The binder, a nanobody, covers a largely helical surface of a histone acetyltransferase from Halorubraceae. Along the helices, hydrophobic side chains mix with charged ones, and the adjoining loops are rich in aspartate.

Target sequence: MTGGQAEQRPLADLHPSQLLVSAEKLRGVLDWLDADDPDPEPLPYLEPVEDVGLDPGTVDSGRVVLADGHTRALAAALSGAETVPVVRDPDRDDLSMDIYRACLGWCVEAGVRRPGDLVGRVVSDDRFRAEWVERCQALAGD

Starting binder: QVQLVESGGGLVQAGGSLRLSCAASGSIFTFDSAGWYRQAPGKQRELVAAIRGYIRIKYADSVKGRFTLSRDNAKNTVYLQMNSLKPEDTAVYYCNVRDIVPYWGQGTQVTVSS

Structure prediction before any mutation:
């Protein structure tokens, strides 16, 4: 409730922490958004990007790390949304910011800095699983 | 749509182990989150373990160190390895996966005898 209340933010203020998007999931999200009564959950965000420990000037201040929901964020960008409902991630105290710093760095190196930049990162679900999901799990599970 | 097939439940003595499986099929691909909940008679359903964002695993305090959640991405399957089982682990265990909306399995009974 507190701190978890949804608010509206410019979509471009959400810095991705996921480098790839599954094409099959994107189609599913887009179909769902065309439904008669969609009720999208707020997108969870974490720390301001300048606070995750990347070199100064690497990221634009005033943006926040998108914790989850990257497919929905891309779908919103493709649909022309300027703002989206967001929420402070309720599980943020359980997260390793070192892992998010690494993921954010990969996105920056690839030129992925806002949700719309993910349009060039849409891949088959098989590639998404092999090249993103397993990569992240290897990082976490050392 | 999405279909969830749960397996691996049963009767086991205290101190024993079971491995639950949940295979997702249909139109689901790589889920955003997946996990297990349980409900004992007369109690509310409670989280046991869940993966969110592919690397964020949360366990209920009562199962930490005894249960391990894992996924086989190629088989679209999530597992719950339950070790050092106790009678208080007795419950119906439900698989849950989430893409845009949550999908639930029908449940599998786990009974731990003294």
């Amino acid at each position: 409730m507190t701190g978890g209340q949804a608010e509206q933010r410019p979509l471009a203020d959400l810095h991705p922490s996921q480098l790839l998007v599954s094409a099959e999931k994107l189609r599913g999200v887009l179909d769902w958004l065309d439904a008669d009564d969609p009720d999208p959950e707020p997108l969870p965000y974490l720390e301001p990007v300048e606070d995750v420990g990347l070199d100064p000037g690497t990221v634009d201040s005033g943006r926040v790390v998108l914790a989850d929901g990257h497919t929905r964020a891309l779908a919103a960008a493709l649909s022309g949304a300027e703002t989206v409902p967001v929420v402070r991630d309720p599980d943020r105290d359980d997260l390793s910011m070192d892992i998010y710093r690494a993921c954010l760095g990969w996105c920056v190196e690839a030129g992925v800095r806002r949700p719309g930049d993910l349009v060039g990162r849409v891949v088959s679900d098989d590639r998404f699983r092999a090249e993103w999901v397993e990569r992240c799990q290897a990082l976490a599970g050392d | 749509q999405v279909q969830l097939v749960e397996s691996g439940g049963g009767l086991v003595q205290a101190g024993g182990s079971l491995r639950l499986s949940c295979a997702a099929s249909g139109s689901i691909f790589t889920f955003d989150s997946a996990g297990w909940y349980r409900q004992a008679p007369g109690k509310q359903r409670e989280l046991v373990a869940a993966i969110r964002g592919y690397i964020r695993i949360k366990y209920a305090d009562s199962v930490k160190g005894r249960f391990t959640l894992s996924r086989d991405n190629a088989k679209n399957t999530v597992y719950l390895q339950m070790n050092s089982l106790k009678p208080e682990d007795t419950a119906v265990y439900y698989c849950n996966v989430r893409d845009i909306v949550p999908y639930w399995g029908q449940g599998t009974q786990v009974t731990v005898s003294s």

Numbering runs sequentially along each chain, not by an antibody scheme. Every structure here, like every gain, loss or tie in binding, is computed rather than measured.

At the start, the binder's CDR1 loop meets target E24, K25 and D125. CDR2 reaches from target D89 and D91 to the helix bearing V133 and Q137, while CDR3 touches target G28, V29, W32 and E41. Each trial mutates the template, the best binder so far.

## Trial 1: positions 53 and 56

Should we expect G to R at position 53 and R to M at position 56 to leave binding intact or change it? They change predicted binding for the better.

In CDR2, glycine only grazes target D68, whereas R53 forms salt bridges with target D68 and D89. M56 gives up the old arginine's bridge to D89 but adds target I99 to its packing against L95 and Y100. Together they plausibly match charge to the acidic loops and a nonpolar chain to the hydrophobic patch. Both enter the template.

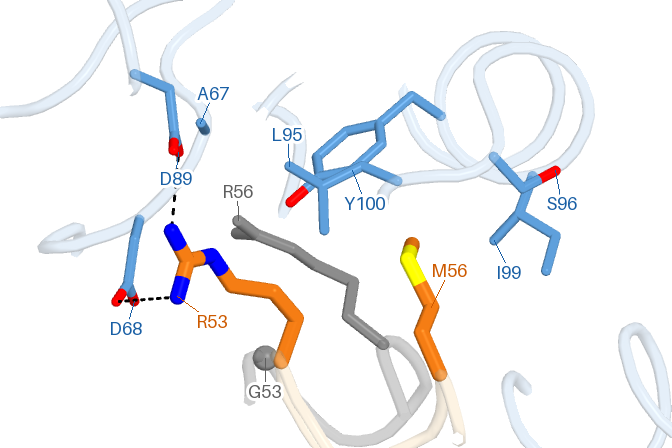
Positions 53 (G to R) and 56 (R to M) near target D68, D89 and I99, with old side chains gray, new ones orange and target residues blue. In every panel, a dashed line is a polar contact in that particular model; the text follows the consensus of the predictions, so the two can differ.

## Trial 2: positions 53, 56 and 100

Do R to G at position 53, M to R at position 56 and I to L at position 100 make the binder less effective? Yes, it is predicted to be less effective.

Reversing the previous mutations removes the salt bridges from position 53. In CDR3, L100 trades target G28 for R72, and the binder shifts. The reversal may explain the decline, so leucine's own effect stays unknown.

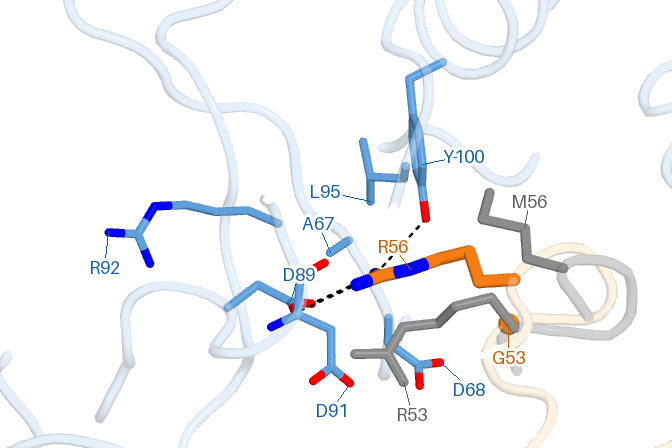
Positions 53 (R to G) and 56 (M to R) near target D68, D89 and L95.

## Trial 3: positions 29, 30 and 53

A quick check on F to Y at position 29, T to S at position 30 and R to D at position 53: gain, loss or wash? A computed loss.

In CDR1, Y29 keeps target E24 but loses K25 and D125, while S30 retains the hydrogen bonds to D125. Binder D53 puts a negative charge beside target D68 in place of two salt bridges, making repulsion a likely contributor.

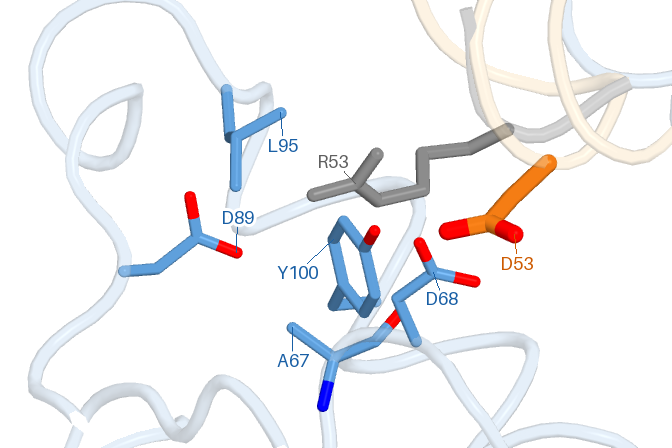
Position 53 (R to D) near target D68 and D89.

## Trial 4: positions 30, 53 and 55

Would T to I at position 30, R to G at position 53 and I to V at position 55 make binding worse or better? Worse, in the model.

Binder I30 loses threonine's hydrogen bonds to target D125, G53 forms no salt bridges, and the shorter V55 no longer reaches target I99. The binder also moves, and any of these losses could matter.

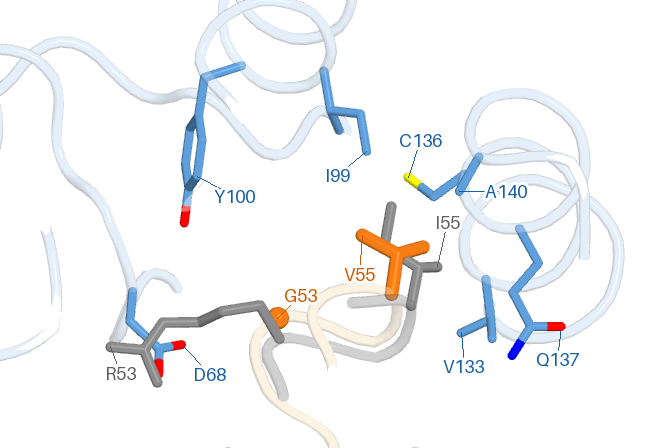
Positions 53 (R to G) and 55 (I to V) near target D68, I99 and C136.

## Trial 5: positions 30, 32 and 54

In which direction do T to S at position 30, D to H at position 32 and Y to R at position 54 push predicted binding? Sharply downward.

Binder S30 keeps a hydrogen bond to target D125, and H32 gains one to target D68. Binder R54 still lies against target F128 and V133, but replaces tyrosine's hydrogen bond to target K25 with a like charge nearby. That mismatch is the likeliest cause.

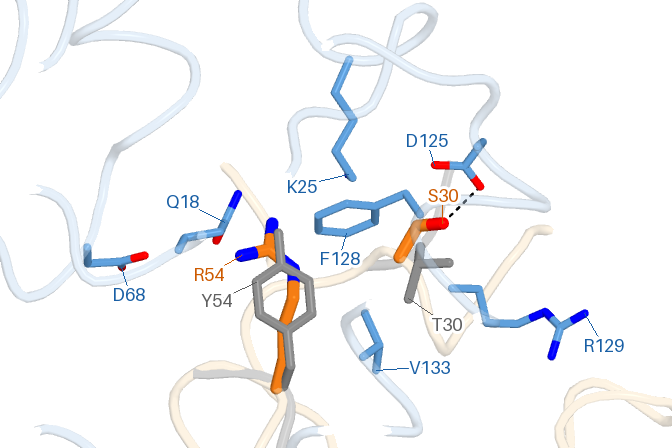
Positions 30 (T to S) and 54 (Y to R) near target K25, D125 and F128.

## Trial 6: positions 32, 54 and 55

Is binding gained or reduced with D to L at position 32, Y to F at position 54 and I to L at position 55? Greatly reduced, by prediction.

Phenylalanine lacks the hydroxyl that Y54 offers target K25, and leucine reshapes the side chain resting on target I99 and C136. The variant cannot be placed reliably, however, so contacts cannot establish the cause.

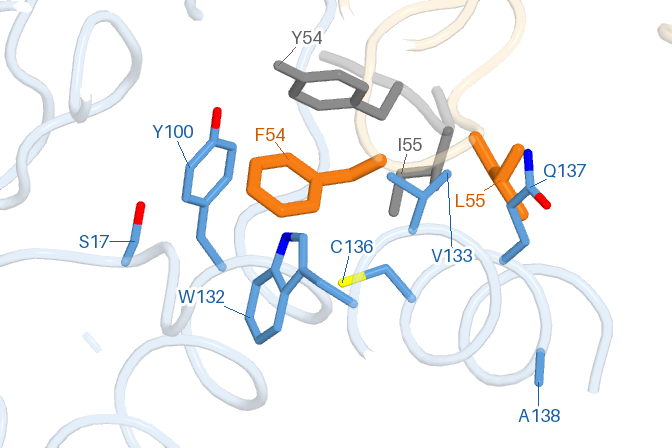
Positions 54 (Y to F) and 55 (I to L), laid onto the template's pose near target V133, C136 and Q137.

## Trial 7: positions 55 and 56

Should we expect binding to stay intact or change with I to P at position 55 and M to Y at position 56? Modelled binding changes greatly, for the worse.

In the template, both residues touch target I99. Proline may distort CDR2 and tyrosine may crowd it, but the variant's position is too uncertain to tell.

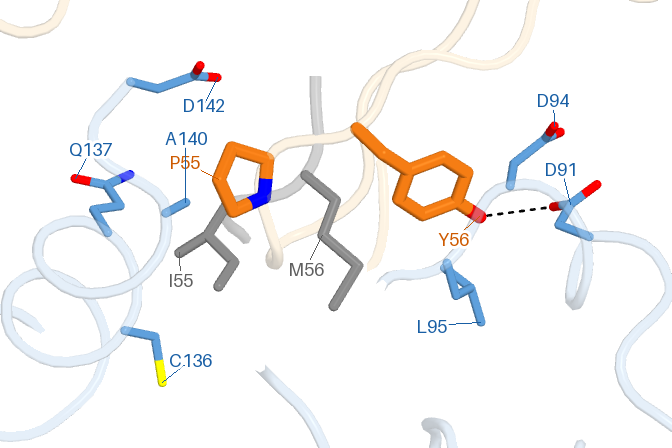
Positions 55 (I to P) and 56 (M to Y) near target L95, C136 and Q137.

## Trial 8: positions 54 and 56

Do Y to E at position 54 and M to R at position 56 render the binder less effective? Yes, computed binding weakens.

Binder E54 retains only target V133, losing K25, F128 and Q137, and the binder repositions. Its R56 gains a salt bridge to target D89 but leaves I99. The new charge pairing apparently cannot replace the lost packing and hydrogen bonds.

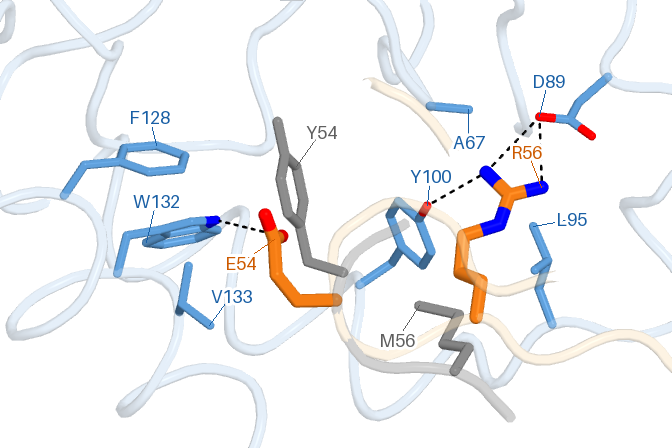
Positions 54 (Y to E) and 56 (M to R) near target D89, F128 and V133.

## Trial 9: positions 29, 52 and 53

Gain, loss or wash for F to H at position 29, R to K at position 52 and R to G at position 53? A predicted loss.

Binder H29 exchanges packing against target E24, K25 and D125 for a backbone hydrogen bond to R129. Binder K52 still pairs with target aspartates, but G53 cannot, so suspicion falls mainly on positions 29 and 53.

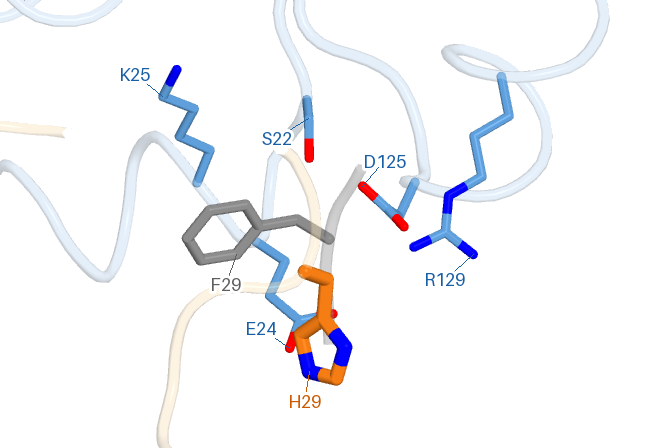
Position 29 (F to H) near target E24, K25 and R129.

## Trial 10: positions 55 and 56

Would I to F at position 55 and M to F at position 56 make binding worse or better? Neither; the prediction is about the same.

Binder F55 keeps target I99, C136 and Q137 and adds A140. Binder F56 keeps target L95, trading I99 and Y100 for D94. This pair of larger hydrophobic residues seems tolerated, but the template stays as it is.

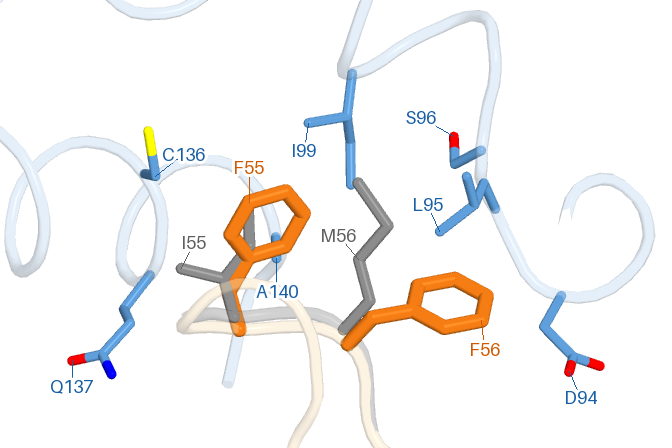
Positions 55 (I to F) and 56 (M to F) near target L95, I99 and A140.

## Trial 11: positions 30, 53 and 58

Which way do T to V at position 30, R to S at position 53 and K to R at position 58 push binding? Downward, in the model.

Valine lacks the hydroxyl that bonds to target D125, and serine merely brushes target D68. Binder R58 adds a salt bridge to target D91, seemingly too little to offset the lost polar contacts.

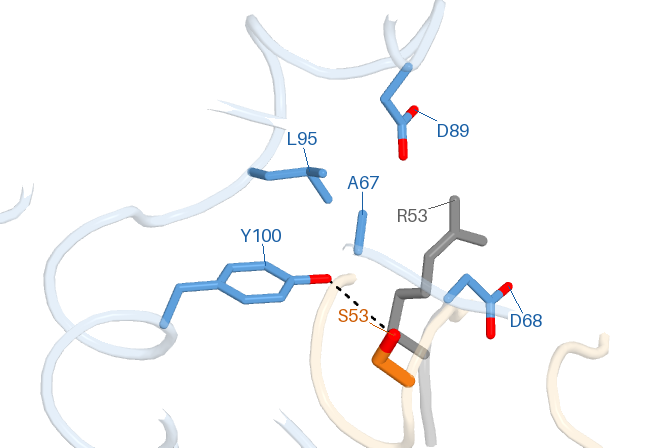
Position 53 (R to S) near target D68 and D89.

## Trial 12: positions 54 and 56

Is binding gained or reduced with Y to R at position 54 and M to R at position 56? Predicted binding is much reduced.

No dependable arrangement emerges to explain this. Arginine at 54 might again oppose target K25, where tyrosine makes a hydrogen bond, while position 56 brings charge to a hydrophobic patch.

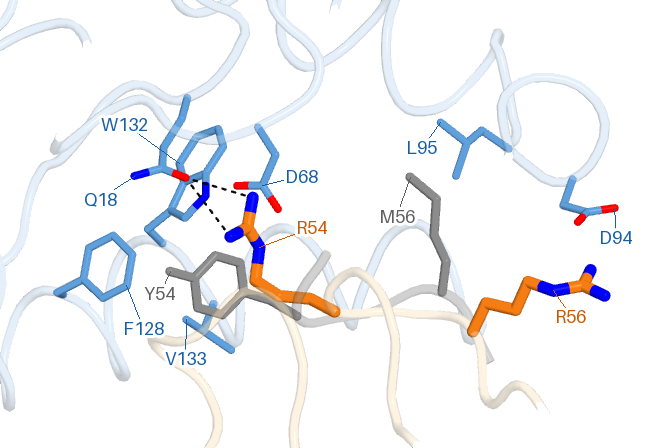
Positions 54 (Y to R) and 56 (M to R) near target L95, F128 and V133.

## Trial 13: positions 29, 31 and 53

Should F to M at position 29, F to I at position 31 and R to K at position 53 leave binding intact or change it? They are expected to change it for the better.

Binder M29 keeps target E24 and K25 but loses D125, and position 31 has no lasting contact before or after. Binder K53 exchanges arginine's salt bridges for hydrogen bonds to target S17 and packing against Y100 and C103. Those bridges thus appear replaceable, though no single mutation can take the credit. All three enter the template.

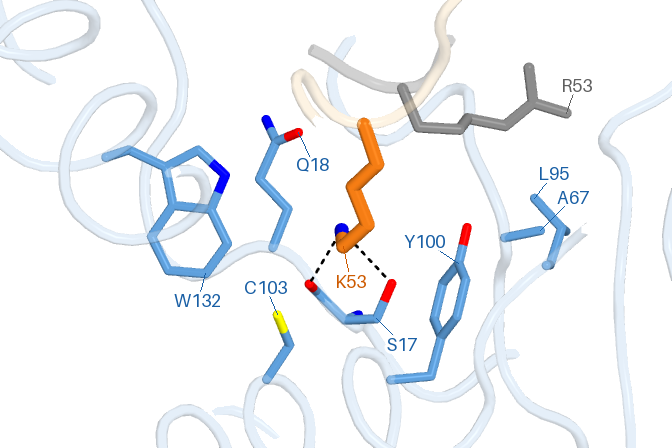
Position 53 (R to K) near target S17, Y100 and C103.

## Trial 14: positions 30 and 53

Do T to I at position 30 and K to G at position 53 make the binder less effective? Yes, far less, by prediction.

Binder I30 rests against target K25 and D125 without threonine's hydrogen bonds, and loses target F128 and R129. Glycine gives up all of lysine's contacts. Weakening two loops at once probably explains the large drop.

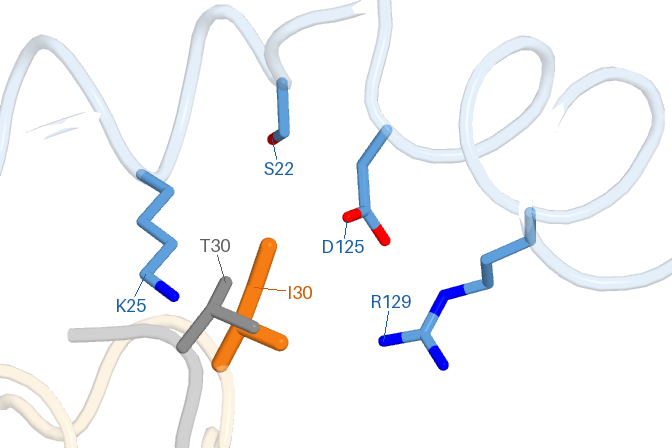
Position 30 (T to I) near target K25 and D125, with the old binder laid onto the new pose.

## Trial 15: positions 52 and 56

A quick check on R to M at position 52 and M to L at position 56: gain, loss or wash? A computed gain.

Binder M52 surrenders salt bridges to target D89 and D91, and the neighboring K53 takes them over, leaving target S17 and Y100. Binder L56 keeps target L95 and trades S96, I99 and Y100 for D91 and D94. One positive residue may serve this acidic pair well enough, although the contacts do not clearly explain the gain. Both mutations are kept.

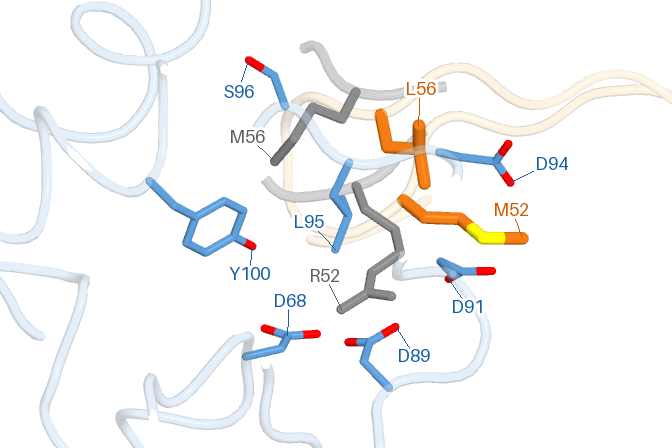
Positions 52 (R to M) and 56 (M to L) near target D89, D91 and L95.

## What this target wants

Trial 15 gives the best design, predicted to bind far better than the start, with moderate confidence in its interface. It carries the new residues M29, I31, M52, K53 and L56.

Final binder: QVQLVESGGGLVQAGGSLRLSCAASGSIMTIDSAGWYRQAPGKQRELVAAIMKYILIKYADSVKGRFTLSRDNAKNTVYLQMNSLKPEDTAVYYCNVRDIVPYWGQGTQVTVSS

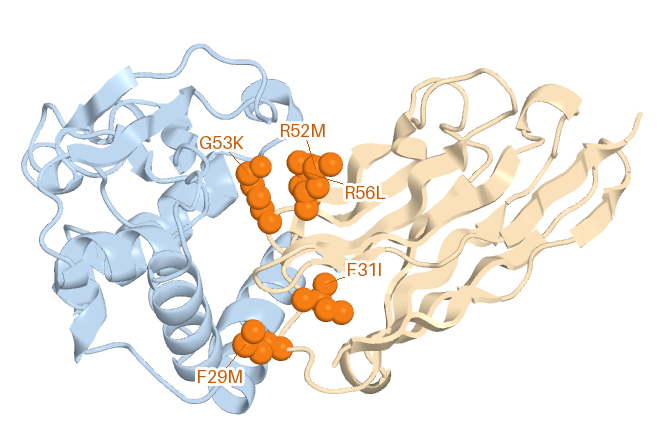
The final complex, with the target pale blue, the binder pale orange and side chains that differ from the start as orange spheres.

Because mutations always come in groups, preferences at single positions are inferences. The predictions favor a CDR2 with a long, positive side chain at 53 beside target D68, D89 and D91, and tyrosine at 54, combining packing against target F128 and V133 with a hydrogen bond to K25. They also favor hydrophobic residues at 55 and 56, with some freedom in size, while position 52 need not be charged.

In CDR1, they favor a nonpolar residue at 29 and threonine at 30, hydrogen-bonded to target D125. Binder K58 and the unvaried R98 add salt bridges. The changes to avoid, on these predictions, are small or acidic residues at 53, charge at 54, loss of the hydroxyl at 30 and, more tentatively, proline at 55.